# Fitting a helical minibinder to a bacterial transcriptional regulator

A methionine on the target sits between two binder helices, touched by side chains from both. It belongs to a hydrophobic patch on an HTH-type transcriptional regulator from Bacillota, and the site continues from there into more polar ground.

The target sequence, possibly a single domain: MDEKLTQSRDSLIQALGRQSAFWGLGKTAGEMYAVLYLSAEPVSLEELAQRLKVTKGNISIAVRQLEQLGMVRRSWQKGDRRVFFEVETDFWKIAHSVLGLRHKPEFDQSFNLVEESTRLAKQAVPSEERDIVIKRLQMLQEFYCTLDSVVEAVLAINPDRLKTVVEMFKLLASGGKQHDKNEK

The starting minibinder, 91 residues long: SEYERQLRRLERRLRRQHRAYARVMRKILRRINEIVDLSRDIRRAGGNDQDLLRQKAAAQAAKAVLLAELDRIVIVTEDIIRQIRELRAAH

This is the structural model for those sequences.
Amino acid sequence: MDEKLTQSRDSLIQALGRQSAFWGLGKTAGEMYAVLYLSAEPVSLEELAQRLKVTKGNISIAVRQLEQLGMVRRSWQKGDRRVFFEVETDFWKIAHSVLGLRHKPEFDQSFNLVEESTRLAKQAVPSEERDIVIKRLQMLQEFYCTLDSVVEAVLAINPDRLKTVVEMFKLLASGGKQHDKNEK
Amino acid sequence: SEYERQLRRLERRLRRQHRAYARVMRKILRRINEIVDLSRDIRRAGGNDQDLLRQKAAAQAAKAVLLAELDRIVIVTEDIIRQIRELRAAH
């Protein structure tokens, strides 16, 4: 096994493990994705647990999280009863899924809590303090409404088409003033 | 050159799709804002205001029609991008 290739794999495993821990998925999910992403072929659950030095229970949790987000999928090989895994490589599709399935629900919960806080404040005995609290909560509500509209606009884009939409904008941004006419 | 003429024609088509995309997306954004506002109003009214529920359903249906239109624009865009890539690869 090439030493530089091993170092490369270990570096990505560490990087994506830290990133997924930051996102609240736990580090094993990111590490599993890194192993699969750099694998030429689907990898069995047993091999994933062995490579990452994690328990079967720990790897099973990571599998469910990644499958739920559309980041990995099960792969079957004829004549082999083991379950194998491979990754989704359309990162725009993954980003859309993570936004919609993980971040949007957490945002919605926070938004509902702000609305409930506002409702409770409006029930308080009238006072200058109450009026200040209500005003500040209303400002936060307006921000959350605007953010909700932005998030919904991104989620409204068909996830299978998001890569194409991004490429359209990139091509138009690069082509507007280029020297196309003067090339041989 | 013929390459430059063909590329400019494809880029003009791509710009037309981008303008169409922008027009439809603006309509979708208006419907999204309407749906967000109606959802807030429904919660404040206790969740059972039938006129507000009908308005939200109509806005959602209108958004779905616009999303289908947007998808068709993107399909045409995919073809144009493919042709640009093929033209560049053959040059």

That methionine is the target's M168, and F169, L171 and L172 extend the patch. All target residues discussed here are numbered above 100, so lower numbers always belong to the binder. The structures and binding effects below are computed predictions, not measurements. Each mutant is made from the baseline, the best design so far, and compared with it.

## 1. What does D71E do?

D71E leaves predicted binding about the same. Like aspartate, glutamate hydrogen-bonds to the target's N158 and forms a salt bridge with R161. The longer side chain also rests against R161, to no clear benefit, so D71 stays.

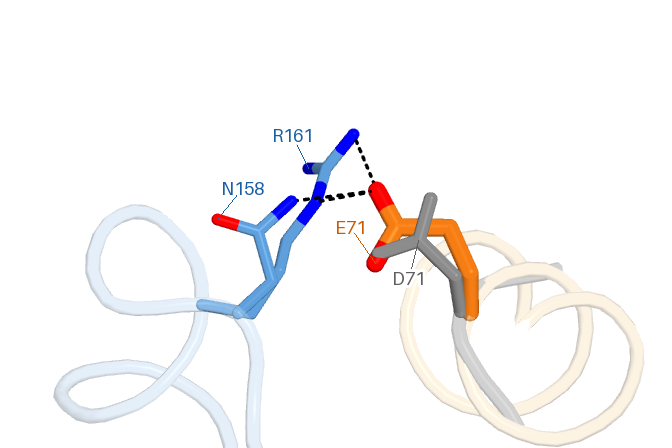
D71E beside target N158 and R161, with the old side chain gray, the new one orange and target residues blue. These views use one predicted model apiece and draw its polar contacts as dashes; the text follows the consensus of the predictions, so the two can differ.

## 2. How does I81V fare?

Computed binding holds steady with I81V. Valine, one carbon smaller, still touches the target's E167 and L171 but no longer reaches M168. That contact seems dispensable, though the baseline keeps isoleucine.

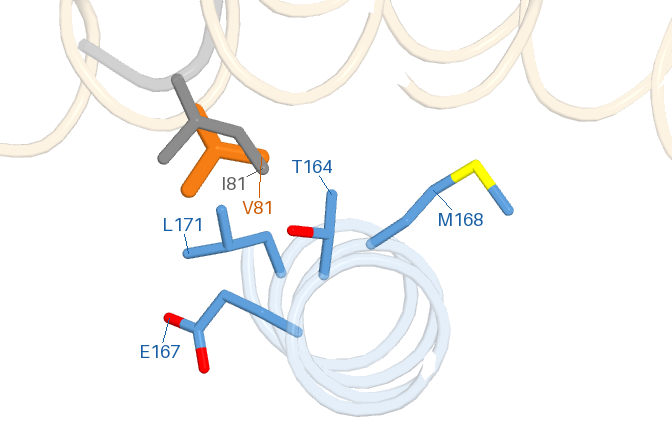
I81V with target T164, E167, M168 and L171.

## 3. What happens with M25R/I81K?

M25R/I81K is predicted to diminish binding and is set aside. In the baseline, M25 grazes the target's I157, while I81 lies against E167, M168 and L171. The mutant cannot be placed reliably, so its contacts are unknown. Putting charges beside hydrophobic residues may be costly, but neither mutation can be singled out.

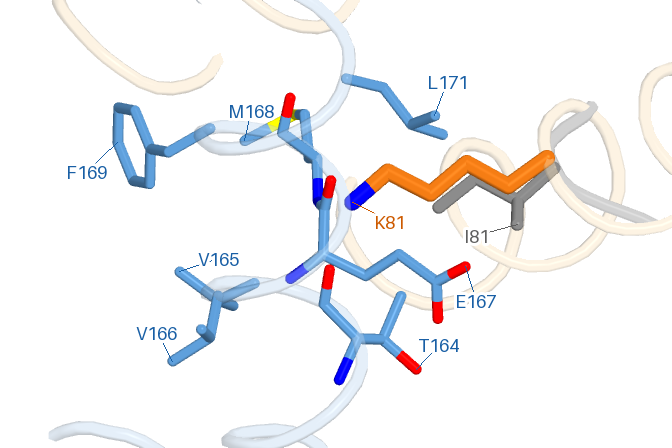
I81K laid onto the earlier design's pose, near target E167, M168 and L171.

## 4. Does N33H change anything?

N33H is predicted to bind about as well as the baseline. Asparagine hydrogen-bonds to the target's S149, whereas histidine only brushes it, suggesting that this bond contributes little. N33 remains.

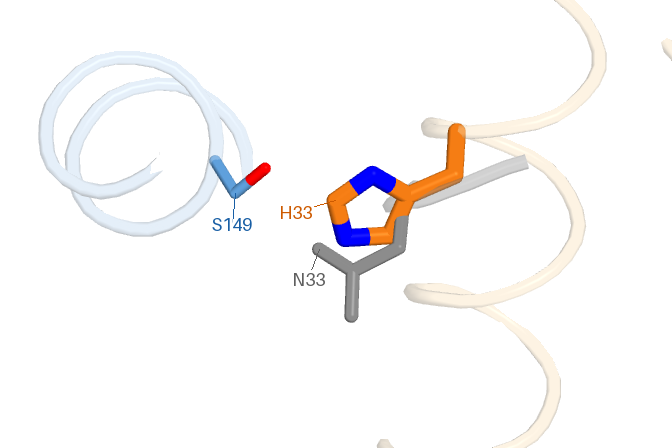
N33H beside target S149.

## 5. What is the effect of H18Y/R44F?

H18Y/R44F is predicted to boost binding and becomes the baseline. Tyrosine covers the same target residues as histidine: M168, F169 and L172. R44 only skimmed the target's Q141, and F44 finds no consistent partner. These contacts do not explain the gain, and this mutant cannot separate the two mutations.

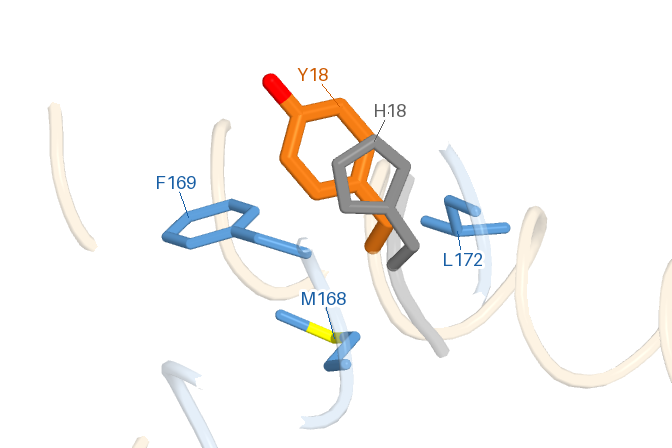
H18Y with target M168, F169 and L172.

## 6. What comes of R8E?

R8E makes little difference to computed binding and is not kept. Either side chain just grazes the target's H179, so the charge reversal is probably too peripheral to matter. Elsewhere, binder I81 loses touch with M168.

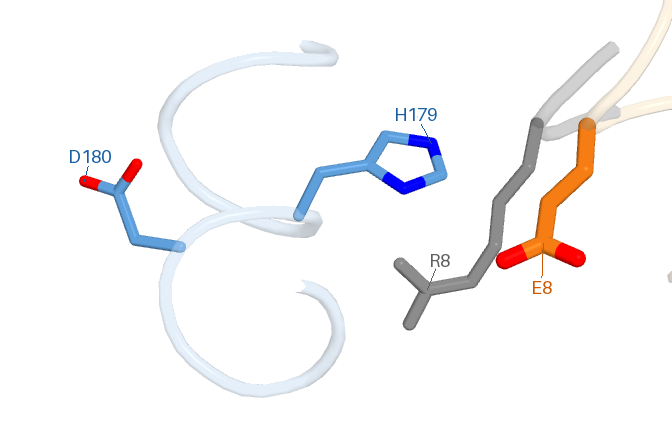
R8E near target H179 and D180.

## 7. How does E78Q compare?

The E78Q mutant is less likely to bind, by the model. Glutamate forms a salt bridge with the target's R161 and both touches and hydrogen-bonds to T164. Glutamine has a similar shape but no charge, making loss of the salt bridge a plausible cause, although the mutant's position is too uncertain to confirm it. E78 stays.

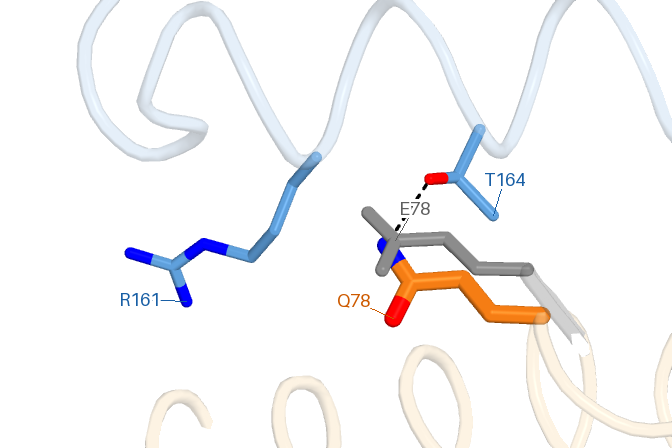
E78Q with target R161 and T164.

## 8. What does E11Q/V74D do?

Computed binding goes down with E11Q/V74D, and neither mutation is kept. In the baseline, E11 touches and hydrogen-bonds to the target's H179, while V74 nestles against R161, T164 and V165. No dependable arrangement emerges for the mutant. Burying aspartate in place of valine could be expensive, but E11Q may also contribute.

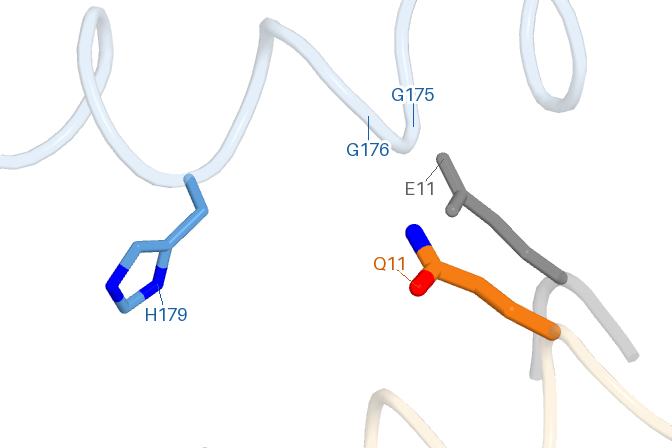
E11Q near target G175, G176 and H179.

## 9. What happens with R88H?

Predicted binding is essentially unchanged by R88H. Arginine only brushes the target's L171, and histidine makes no lasting contact, so there was apparently little to lose. Binder I81 again slips off M168, and the baseline stands.

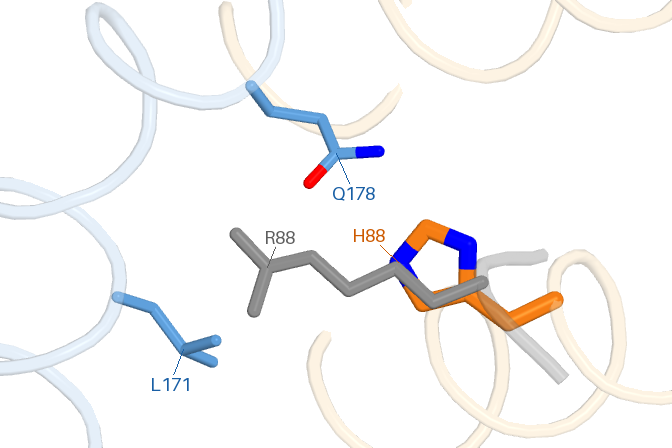
R88H near target L171 and Q178.

## 10. How does V74L fare?

V74L is predicted to bind far better and joins H18Y/R44F in the baseline. Leucine keeps valine's contacts with the target's R161 and V165 but gives up T164. Elsewhere, binder M25 meets A153, E78 stops resting on T164, and R43 loses its salt bridge with E115.

The larger hydrophobic side chain may fit more snugly between V165 and the hydrocarbon stem of R161. The contacts alone do not account for so large a gain.

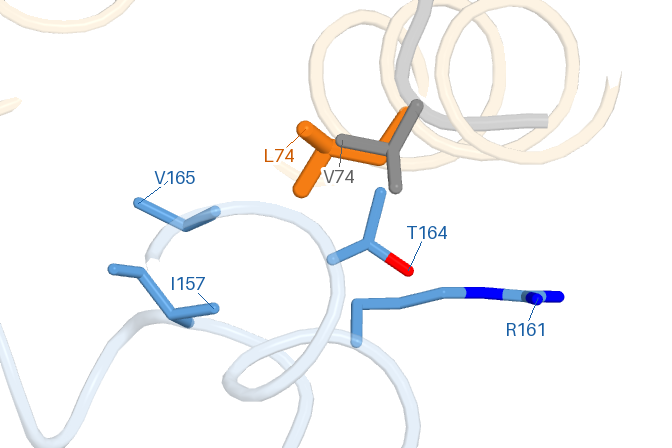
V74L among target I157, R161, T164 and V165.

## 11. What is the effect of E11M?

E11M leaves the design about as likely to bind, by the model. Glutamate now only grazes the target's G175, whereas methionine lies against L172, G175 and G176. Binder R88 reaches G176 and Q178, and R43 regains E115, but R15 loses L172 and M25 loses A153. These changes may offset one another, and E11 stays.

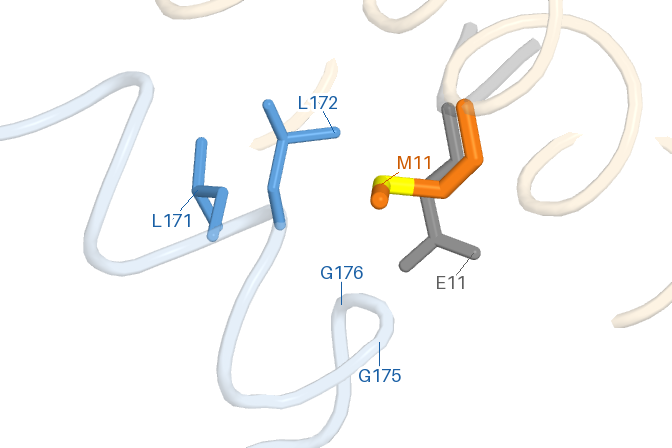
E11M with target L171, L172, G175 and G176.

## 12. What comes of I81N?

Computed binding drops steeply with I81N, so isoleucine is retained. Asparagine holds none of its contacts with the target's E167, M168 and L171. The whole binder shifts: Y18, Y21 and L74 pick up contacts, but L14 loses M168, L171 and L172.

Valine was tolerated here, while the lysine-containing mutant was predicted to bind worse. Together, these results suggest that position 81 needs a hydrophobic side chain to keep this end seated.

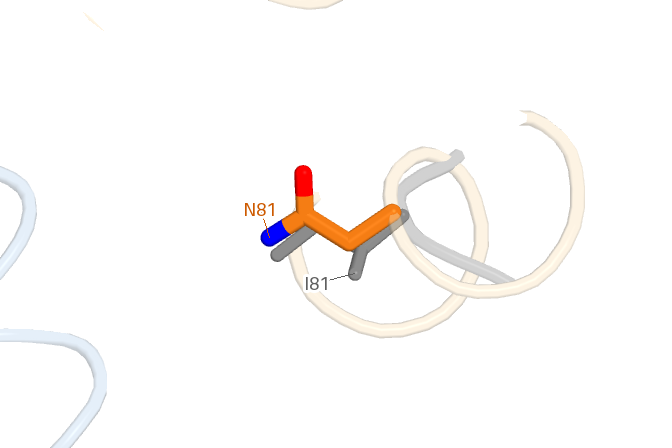
I81N, with the old binder laid onto the new pose and no target residues drawn.

## 13. Does R88E change anything?

R88E has no appreciable effect on predicted binding and is not adopted. Arginine's faint contact with the target's L171 disappears, while binder R43 regains its salt bridge with E115. With arginine, histidine and glutamate all comparable, position 88 looks permissive.

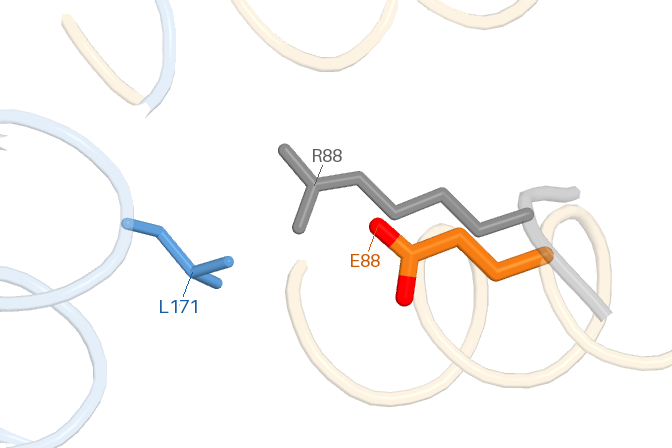
R88E near target L171.

## 14. What does L74Y do?

L74Y is predicted to bind far worse, and leucine stays. Tyrosine still touches the target's R161 and V165, but binder D71 loses its hydrogen bond to N158, and I75 loses contact with R161. Renewed contacts from R43 to E115 and from E78 to T164 do not compensate. The rigid ring may be too bulky for a space that suits leucine, disturbing its neighbors.

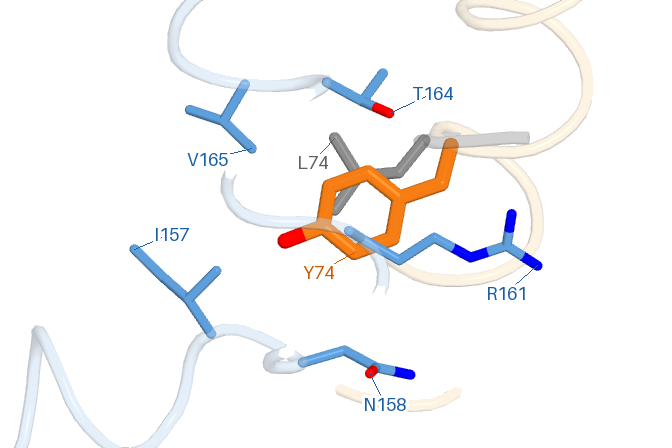
L74Y among target I157, N158, R161, T164 and V165.

## 15. How does Y18H compare?

Reverting with Y18H leaves computed binding roughly level, and the baseline keeps tyrosine. Both rings cover the target's M168, F169 and L172, and binder R43 regains E115. This hints that the earlier gain from H18Y/R44F owed more to R44F, though V74L has since changed the background.

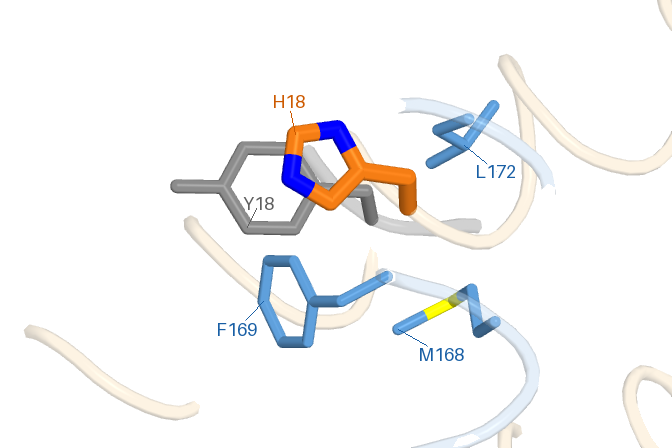
Y18H with target M168, F169 and L172.

## 16. What happens with V36R?

Computed binding goes up with V36R, which is carried forward. Valine scarcely reached the target's D148. Arginine lies along F111, C145 and D148, forms a salt bridge with D148 and hydrogen-bonds to S149. Its long stem and charged tip appear well matched to this partly hydrophobic, partly acidic surface. Nearby, binder L29 gains contact with S149, and R40 and F44 settle against E115.

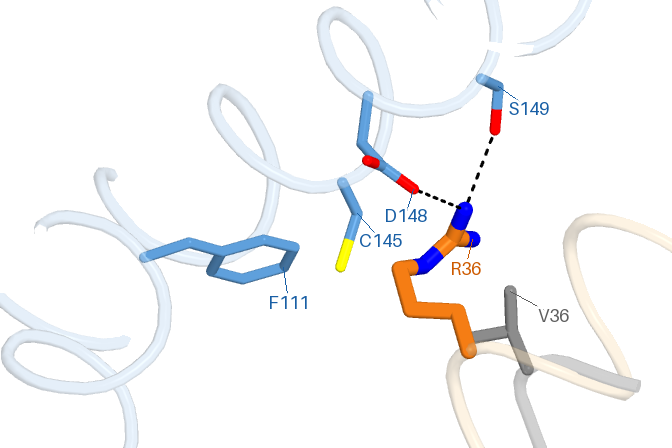
V36R with target F111, C145, D148 and S149.

## What does this target want from a binder?

The best design in the series carries H18Y/V36R/R44F/V74L and is predicted to bind far better than the start.

Its sequence: SEYERQLRRLERRLRRQYRAYARVMRKILRRINEIRDLSRDIRFAGGNDQDLLRQKAAAQAAKAVLLAELDRILIVTEDIIRQIRELRAAH

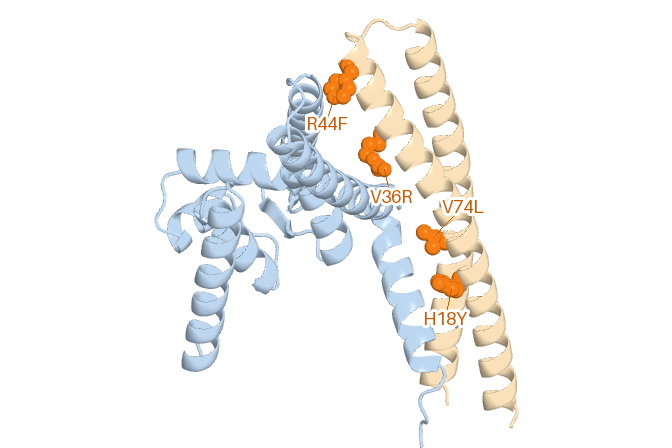
The final complex, with the target pale blue, the binder pale orange and side chains that differ from the start as orange spheres.

The predictions favor hydrophobic cover for the target's M168 patch, supplied by binder L14, Y18, Y21 and I81. Position 81 accepts isoleucine or valine, and position 18 accepts tyrosine or histidine. Position 74, facing the target's R161 and V165, appears sensitive to size and shape, with leucine well ahead of both valine and tyrosine.

Around that core, they favor complementary charges. Binder D71 and E78 pair with the target's R161, and either acid serves at 71. Arginine at 36 reaches the target's D148, while F44 ends up against E115, E116 and R119, although its own contribution was never isolated.

The predictions argue against asparagine at 81, a bulky ring at 74 and removing the charge at 78. Charged residues at 74 or 81 also look risky, though that evidence comes from double mutants. The single mutations tried at 8, 11, 33 and 88 hardly move predicted binding, even when they add contacts.